Biochemist: Which surface of the target, a DUF4402 domain-containing protein from Arenibacter, does this 68-residue minibinder cover?

The target sequence: MKYWTCFLLSLSFSISLAQDVHVTAIQDLDFGKFYVTGNGHGNIIVSNDGTWYADNNVRHLELFPRAAIFNIWTESLKPIKVQVEILNSKLTNTANPATHRVDNDKNIEYHIISHDSPLRISVGGILRLEPSSDNSWGVFQGNVRVRATIVPFLID

The starting binder: QYQSAFSDSNGEFYVSPPISAVIFSEKQVEKYLKKNGLFDEFKNIDDEEKKKKLIKDLDDLLEFIKKQ

Folding the sequences together gives this model.
């Protein structure tokens, strides 16, 4: 009985190792709280270093934009090479069907990580405000879309 | 609130960290200020920091807009 139990646990452990890249959020990407004047078009740009800019018709209230900060990490004691890409996202509102686009640079980066050497990334984005409608205002939420892929060390 | 999607070594998407924005229209802000008797004061202030302070509670503004 005990050998069979150990065998099953060993198989489960092997499957877990094949999926050993994780993302942990440290800080949200926040475009803040603001009102929009004029025709309702505008952009808010958050740079990867956390600096930000908003078009003149975007008027921030008490909360200001900040970049996302997150870890890409592994339990692997051996180094692994990870391909990291940040994809475009959208913000949605549960109260209505309106969406707003969040654009990111689509640069692909390669990093080597291990249990003792995680990767910490700061990531911005561009919130693009489309022509206004009554249902384009309110609380909008989404997620930074991270694609992380383990690749062989023989790939540069 | 969104939950992270699981990732694997085969290039799955990780859905993390959260993104947020709270967006008001100028008309919504003006209606709020008028109802609170603050609109004339707001439009006569040149200092943006002082203007922002007239909107003293963003949760209150959100609730006002929901009731419209």
């Amino acid at each position: 009985m005990k050998y069979w139990t150990c065998f099953l646990l060993s198989l489960s452990f092997s499957i877990s190792l094949a999926q050993d890249v994780h993302v942990t959020a440290i800080q949200d990407l926040d475009f803040g709280k603001f009102y929009v004047t004029g025709n309702g078009h505008g952009n808010i740009i958050v740079s990867n270093d956390g600096t930000w800019y908003a078009d003149n018709n975007v008027r921030h209230l008490e909360l200001f934009p900040r970049a996302a900060i997150f870890n890409i990490w592994t339990e692997s004691l051996k180094p692994i090479k990870v391909q990291v890409e940040i994809l475009n996202s959208k913000l949605t509102n549960t109260a209505n069907p309106a969406t707003h686009r969040v654009d990111n640079d689509k640069n692909i980066e390669y990093h080597i990580i291990s249990h003792d050497s995680p990767l910490r990334i700061s990531v911005g984005g561009i919130l693009r405000l489309e022509p206004s409608s009554d249902n384009s205002w309110g609380v909008f939420q989404g997620n930074v879309r991270v694609r992380a892929t383990i690749v062989p060390f023989l790939i540069d | 609130q969104y939950q992270s999607a699981f990732s694997d070594s085969n290039g799955e998407f990780y859905v993390s960290p959260p993104i947020s924005a709270v967006i008001f229209s100028e008309k919504q802000v003006e209606k709020y200020l008028k109802k609170n008797g603050l609109f004339d004061e707001f439009k006569n202030i040149d200092d943006e920091e002082k203007k922002k302070k007239l909107i003293k509670d963003l949760d209150d503004l959100l609730e006002f807009i929901k009731k419209q």

Structural biologist: Mostly strands and adjoining loops. A long binder strand pairs with target backbone on both sides, while binder helices cover the neighboring surface. The structures and binding outcomes here are all computed, with no measurements behind them.

Biochemist: Take mutated positions as the binder's and their contacts as the target's. Round one is P to T at position 17, E to M at position 48 and L to A at position 62.

Structural biologist: P17 touches A25, A68, F70 and V144, E48 forms a salt bridge with R59, and L62 meets V139. The set is predicted to be neutral. T17 hydrogen-bonds to D28 and M48 lies against Y35 and R59, but A62 loses V139. Gains may offset losses, and the start remains our template, the best design so far.

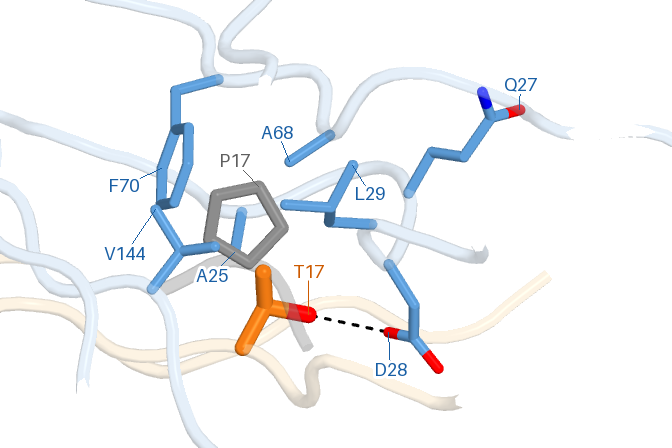
P to T at position 17 near target D28 and F70, with the old side chain gray, the new orange and target residues blue. Dashes in these pictures mark polar contacts in a single prediction; the discussion ignores those that don't recur across predictions.

Biochemist: What about V to Y at position 22, F to Y at position 24 and F to S at position 42?

Structural biologist: V22 contacts K33 and V139, F24 contacts Y35 and L61, and F42 grazes Y35. This comes out behind in the prediction. The tyrosines keep those partners, but S42 leaves Y35 and binder E48 loses its salt bridge. No single mutation can be blamed.

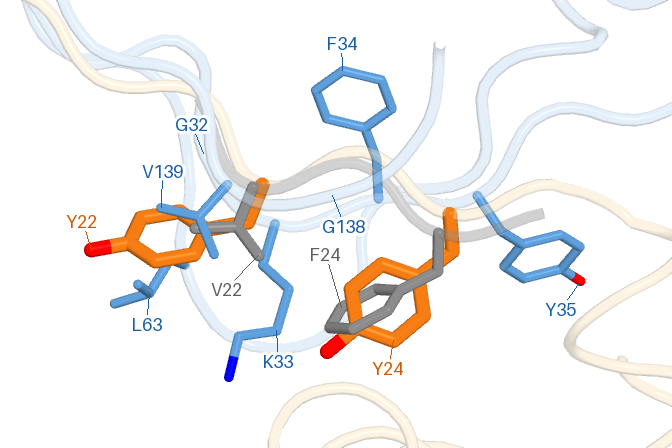
V to Y at position 22 and F to Y at position 24, near target K33, Y35 and V139.

Biochemist: And F to A at position 13?

Structural biologist: F13 only brushes V146 and R147. Alanine is predicted to be beneficial and enters the template. It touches V21 and pairs with the A148 backbone, while the binder's N-terminus gains hydrogen bonds to V23, T24 and A25. Removing the ring probably lets the strand settle closer.

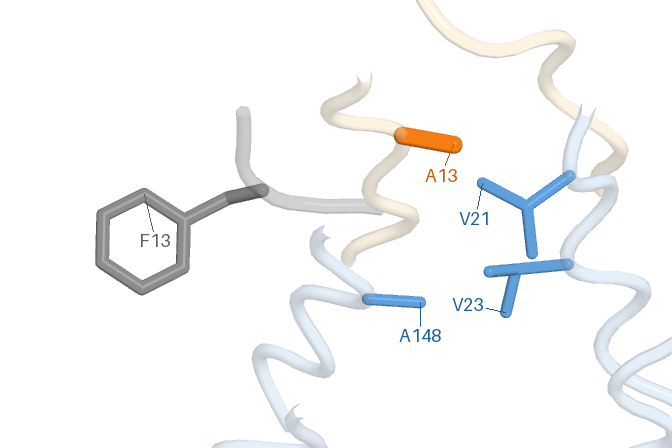
F to A at position 13 near target V21, V23 and A148, with the old binder overlaid on the new pose.

Biochemist: Then P to Q at position 17, E to R at position 48 and K to R at position 52?

Structural biologist: P17 rests on A25 and F70, E48 pairs with R59, and K52 skims H60 and L61. The trio comes out ahead in the prediction and is kept. Q17 adds a hydrogen bond to D28, and R48 bonds to N56 despite the like charge of R59 nearby. R52 lies against H60, L61 and F64 and forms a salt bridge with E62. These polar links may share the credit.

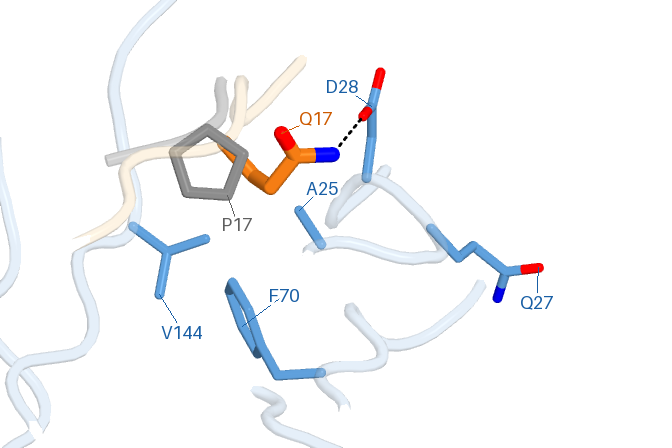
P to Q at position 17 near target A25, D28 and F70.

Biochemist: How do I to L at position 19 and F to M at position 42 fare?

Structural biologist: I19 sits among hydrophobic L29, F31, L91 and V144, while F42 grazes Y35. The pair is predicted to be strongly damaging. L19 trades V144 for V102, and M42 has no lasting contact. Leucine's branching may fit poorly, or the binder's fold may need F42.

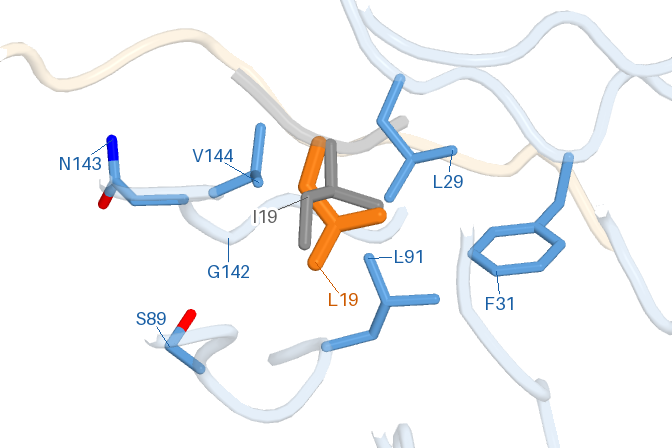
I to L at position 19 near target L29, F31 and L91.

Biochemist: Next, V to S at position 22 and I to D at position 23?

Structural biologist: V22 meets K33 and V139, and I23 nestles against F34, W137 and F140. The variant comes out far behind in the prediction. S22 loses V139, while D23 keeps the aromatic neighbors, where burying a charge is probably costly.

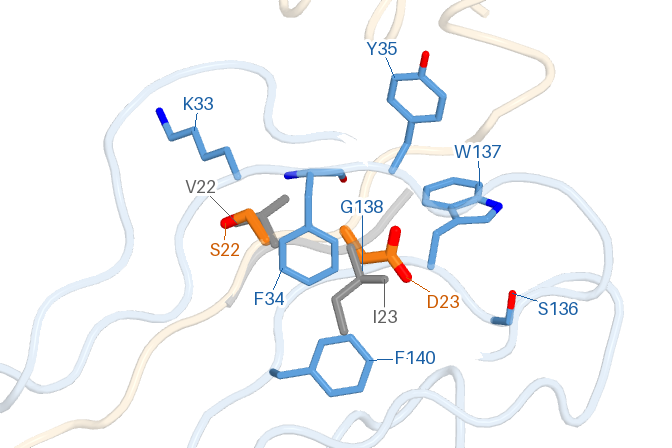
V to S at position 22 and I to D at position 23, near target K33, F34 and W137.

Biochemist: What of E to Q at position 26?

Structural biologist: E26 touches T37 and pairs with the V36 backbone. Glutamine is predicted to be tolerated, without displacing the template. Both contacts persist, suggesting that the charge matters little.

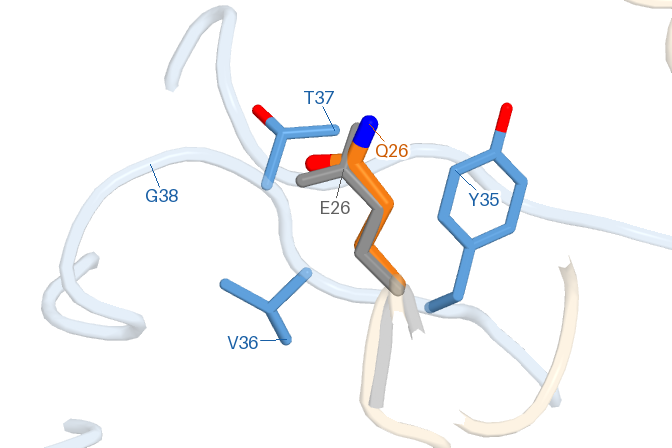
E to Q at position 26 near target V36 and T37.

Biochemist: And E to Q at position 12, V to M at position 22 and I to R at position 23?

Structural biologist: E12 touches R147, V22 meets K33 and V139, and I23 has its aromatic cluster. Together the mutations are predicted to be highly deleterious. Q12 bonds to T149, but M22 loses V139 and R23 leaves F140 for the backbones of G40 and E130. Binder F24 and E26 both lose their bonds to V36, suggesting disturbed strand pairing.

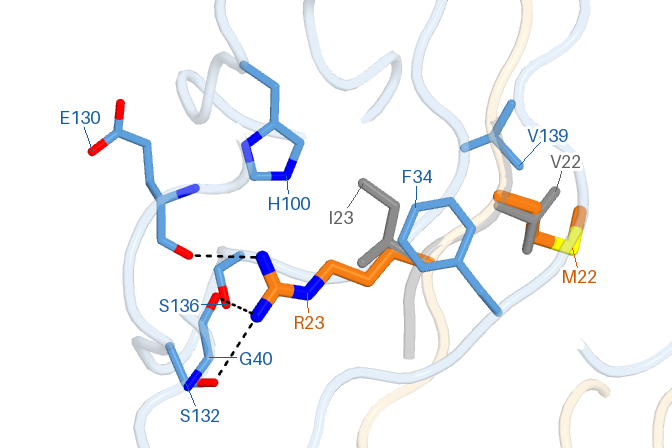
V to M at position 22 and I to R at position 23, near target F34, E130 and V139.

Biochemist: How about A to Y at position 5 with F to I at position 42?

Structural biologist: A5 has no stable target contact, and F42 only brushes Y35. In the prediction this comes out far behind. Neither new residue holds on to the target, so the contacts do not explain the drop.

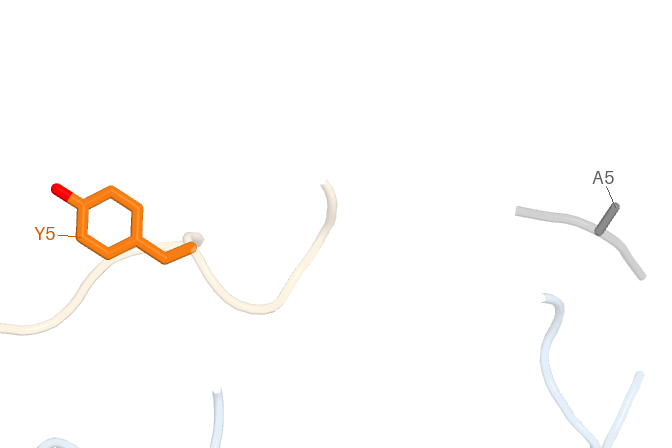
A to Y at position 5, with the old binder overlaid on the new pose and no target residue close enough to draw.

Biochemist: What does I to R at position 23 do alone?

Structural biologist: I23 contacts F34, W137 and F140. Arginine is predicted to be severely damaging. It hydrogen-bonds to G40, E130, S132 and S136 but gives up F140, and binder F24 and E26 again lose V36. The new bonds apparently cannot repay the lost packing and pairing.

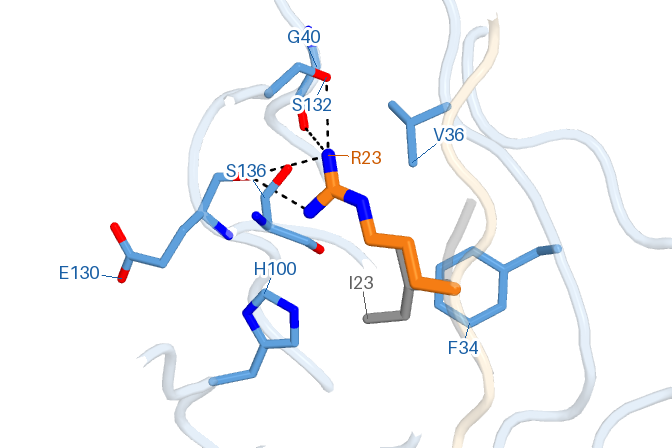
I to R at position 23 near target G40, E130 and S132.

Biochemist: Then V to M at position 22 with L to A at position 58?

Structural biologist: V22 touches K33 and V139, and L58 touches K33, L61 and E62. This pair is predicted to be advantageous and joins the template. Those contacts survive, the A58 backbone bonds to E62, and binder D59 forms a salt bridge with K33. Alanine may let the helix approach, though neither mutation is tested alone.

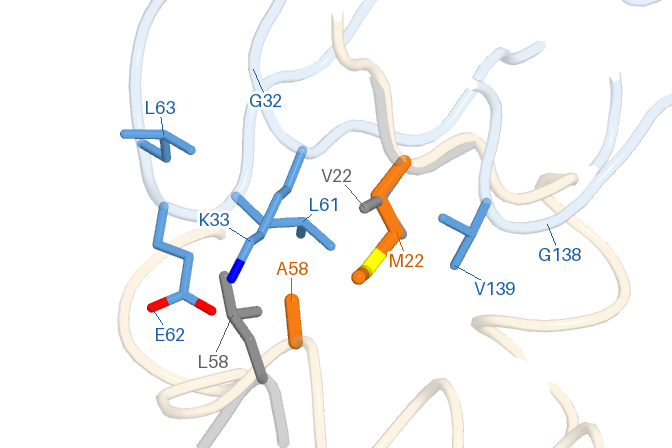
V to M at position 22 and L to A at position 58, near target K33, E62 and V139.

Biochemist: And S to F at position 16?

Structural biologist: S16 hydrogen-bonds to N143. The swap is predicted to be neutral, so the template stands. F16 leans on N143 and R145, perhaps an even trade for that bond.

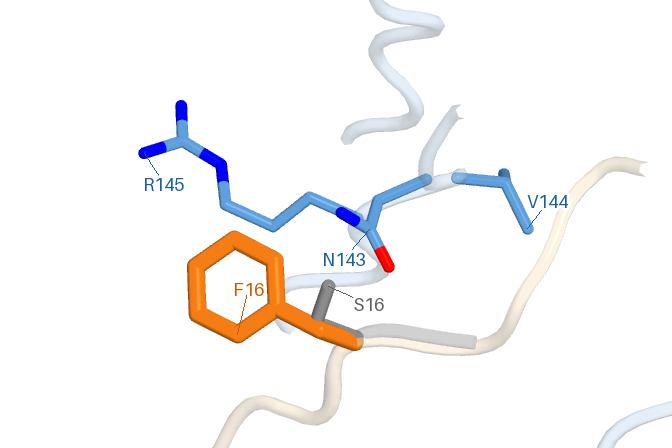
S to F at position 16 near target N143 and R145.

Biochemist: What about S to T at position 20 and F to A at position 24?

Structural biologist: S20 pairs with the backbone of L29 and F31, and the F24 ring lies on Y35 and L61. This round comes out far behind in the prediction. Backbone pairing survives at both positions, but A24 cannot reach L61, and binder A58 loses its bond to E62. The missing ring is a plausible cause, though not an isolated one.

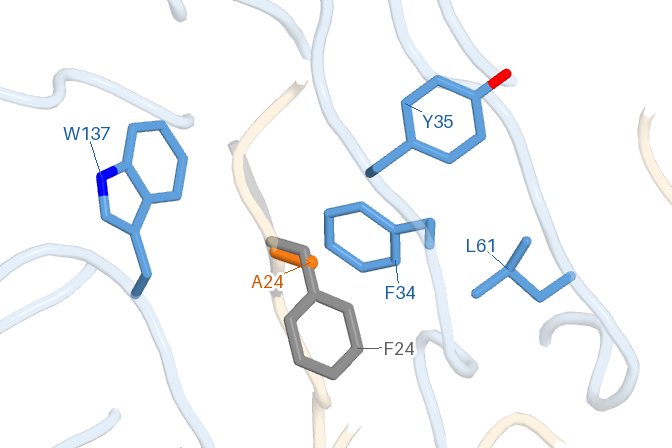
F to A at position 24 near target Y35 and L61.

Biochemist: Next, S to T at position 7, V to L at position 15 and I to R at position 23?

Structural biologist: S7 skims D20, V15 touches V23 and F70, and I23 sits among the aromatics. The combination is predicted to be deleterious. T7 bonds to V21 and H22, and L15 adds T24 and A25, but R23 loses F140 and binder E26 loses V36. The added contacts may soften arginine's cost.

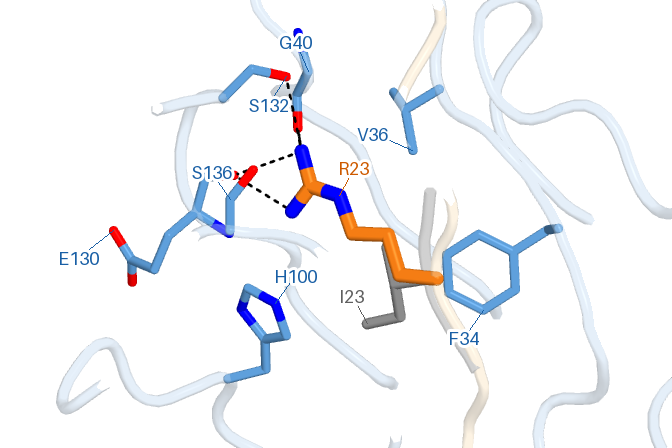
I to R at position 23 near target G40, H100 and E130.

Biochemist: How about S to F at position 16, Q to N at position 28 and I to A at position 65?

Structural biologist: S16 bonds to N143, Q28 touches W137, and I65 has no regular target partner. These are predicted to be tolerated, leaving the template unchanged. F16 meets R145, and N28 and A65 touch W137 while binder I23 and S25 lose it, possibly a balanced exchange.

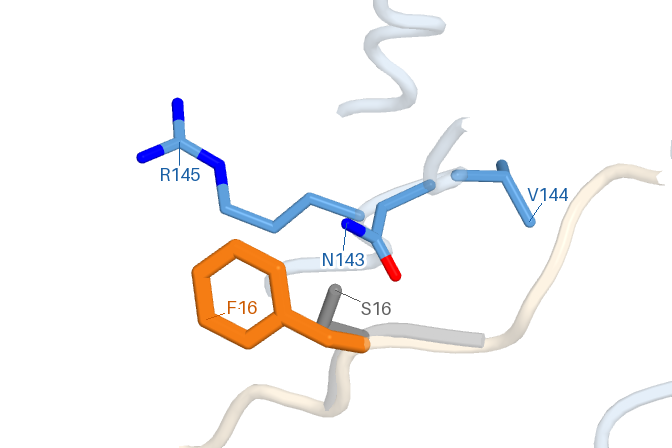
S to F at position 16 beside target N143, V144 and R145.

Biochemist: And I to R at position 23 with E to L at position 26?

Structural biologist: I23 meets F34, W137 and F140, while E26 bonds to V36 and touches T37. The pair is predicted to be strongly deleterious. R23 again reaches G40 and E130, and L26 touches Y35 and T37, but pairing with V36 disappears. Arginine alone does similar harm, so it probably suffices as an explanation.

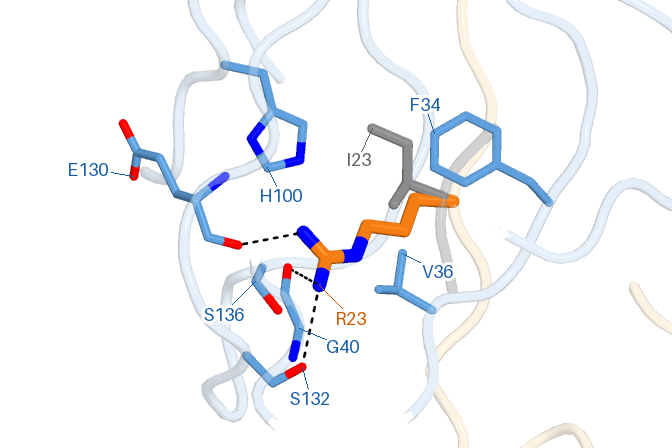
I to R at position 23 near target F34, V36 and E130.

Biochemist: Which design is best overall?

Structural biologist: The template carrying A13, Q17, M22, R48, R52 and A58. It comes out far ahead of the start in the prediction, with a confidently modelled interface.

Its sequence: QYQSAFSDSNGEAYVSQPISAMIFSEKQVEKYLKKNGLFDEFKNIDDREKKRKLIKDADDLLEFIKKQ

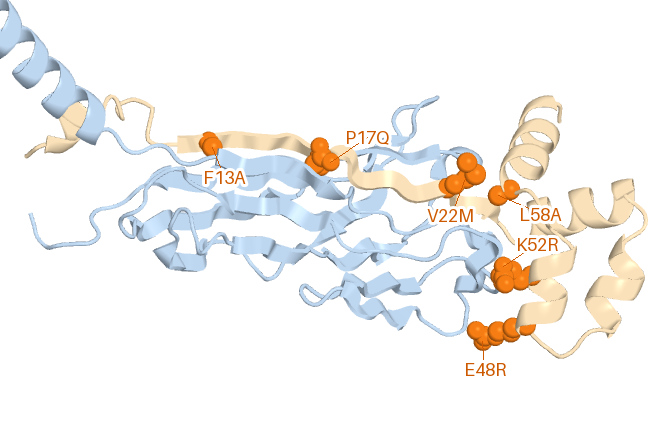
The final complex, with the target pale blue, the binder pale orange and side chains that differ from the start as orange spheres.

Biochemist: So what does this target want from a binder?

Structural biologist: The predictions favor backbone pairing that runs from binder position 11 to 26. Along it, they favor a small residue at 13, isoleucine at 19 and 23 for the hydrophobic pockets, and phenylalanine at 24 against target Y35 and L61, although the evidence for 19 and 24 comes from combined mutations. Glutamine at 17 with arginines at 48 and 52 suits target D28, N56 and E62, and methionine at 22 with alanine at 58 suits the surface around target K33. Position 16 accepts phenylalanine, and 26 accepts glutamine.

Above all, the predictions argue against charge at position 23 and against losing the pairing with target V36. Binder F42 also deserves caution: it hardly meets the target, yet every combination replacing it comes out behind.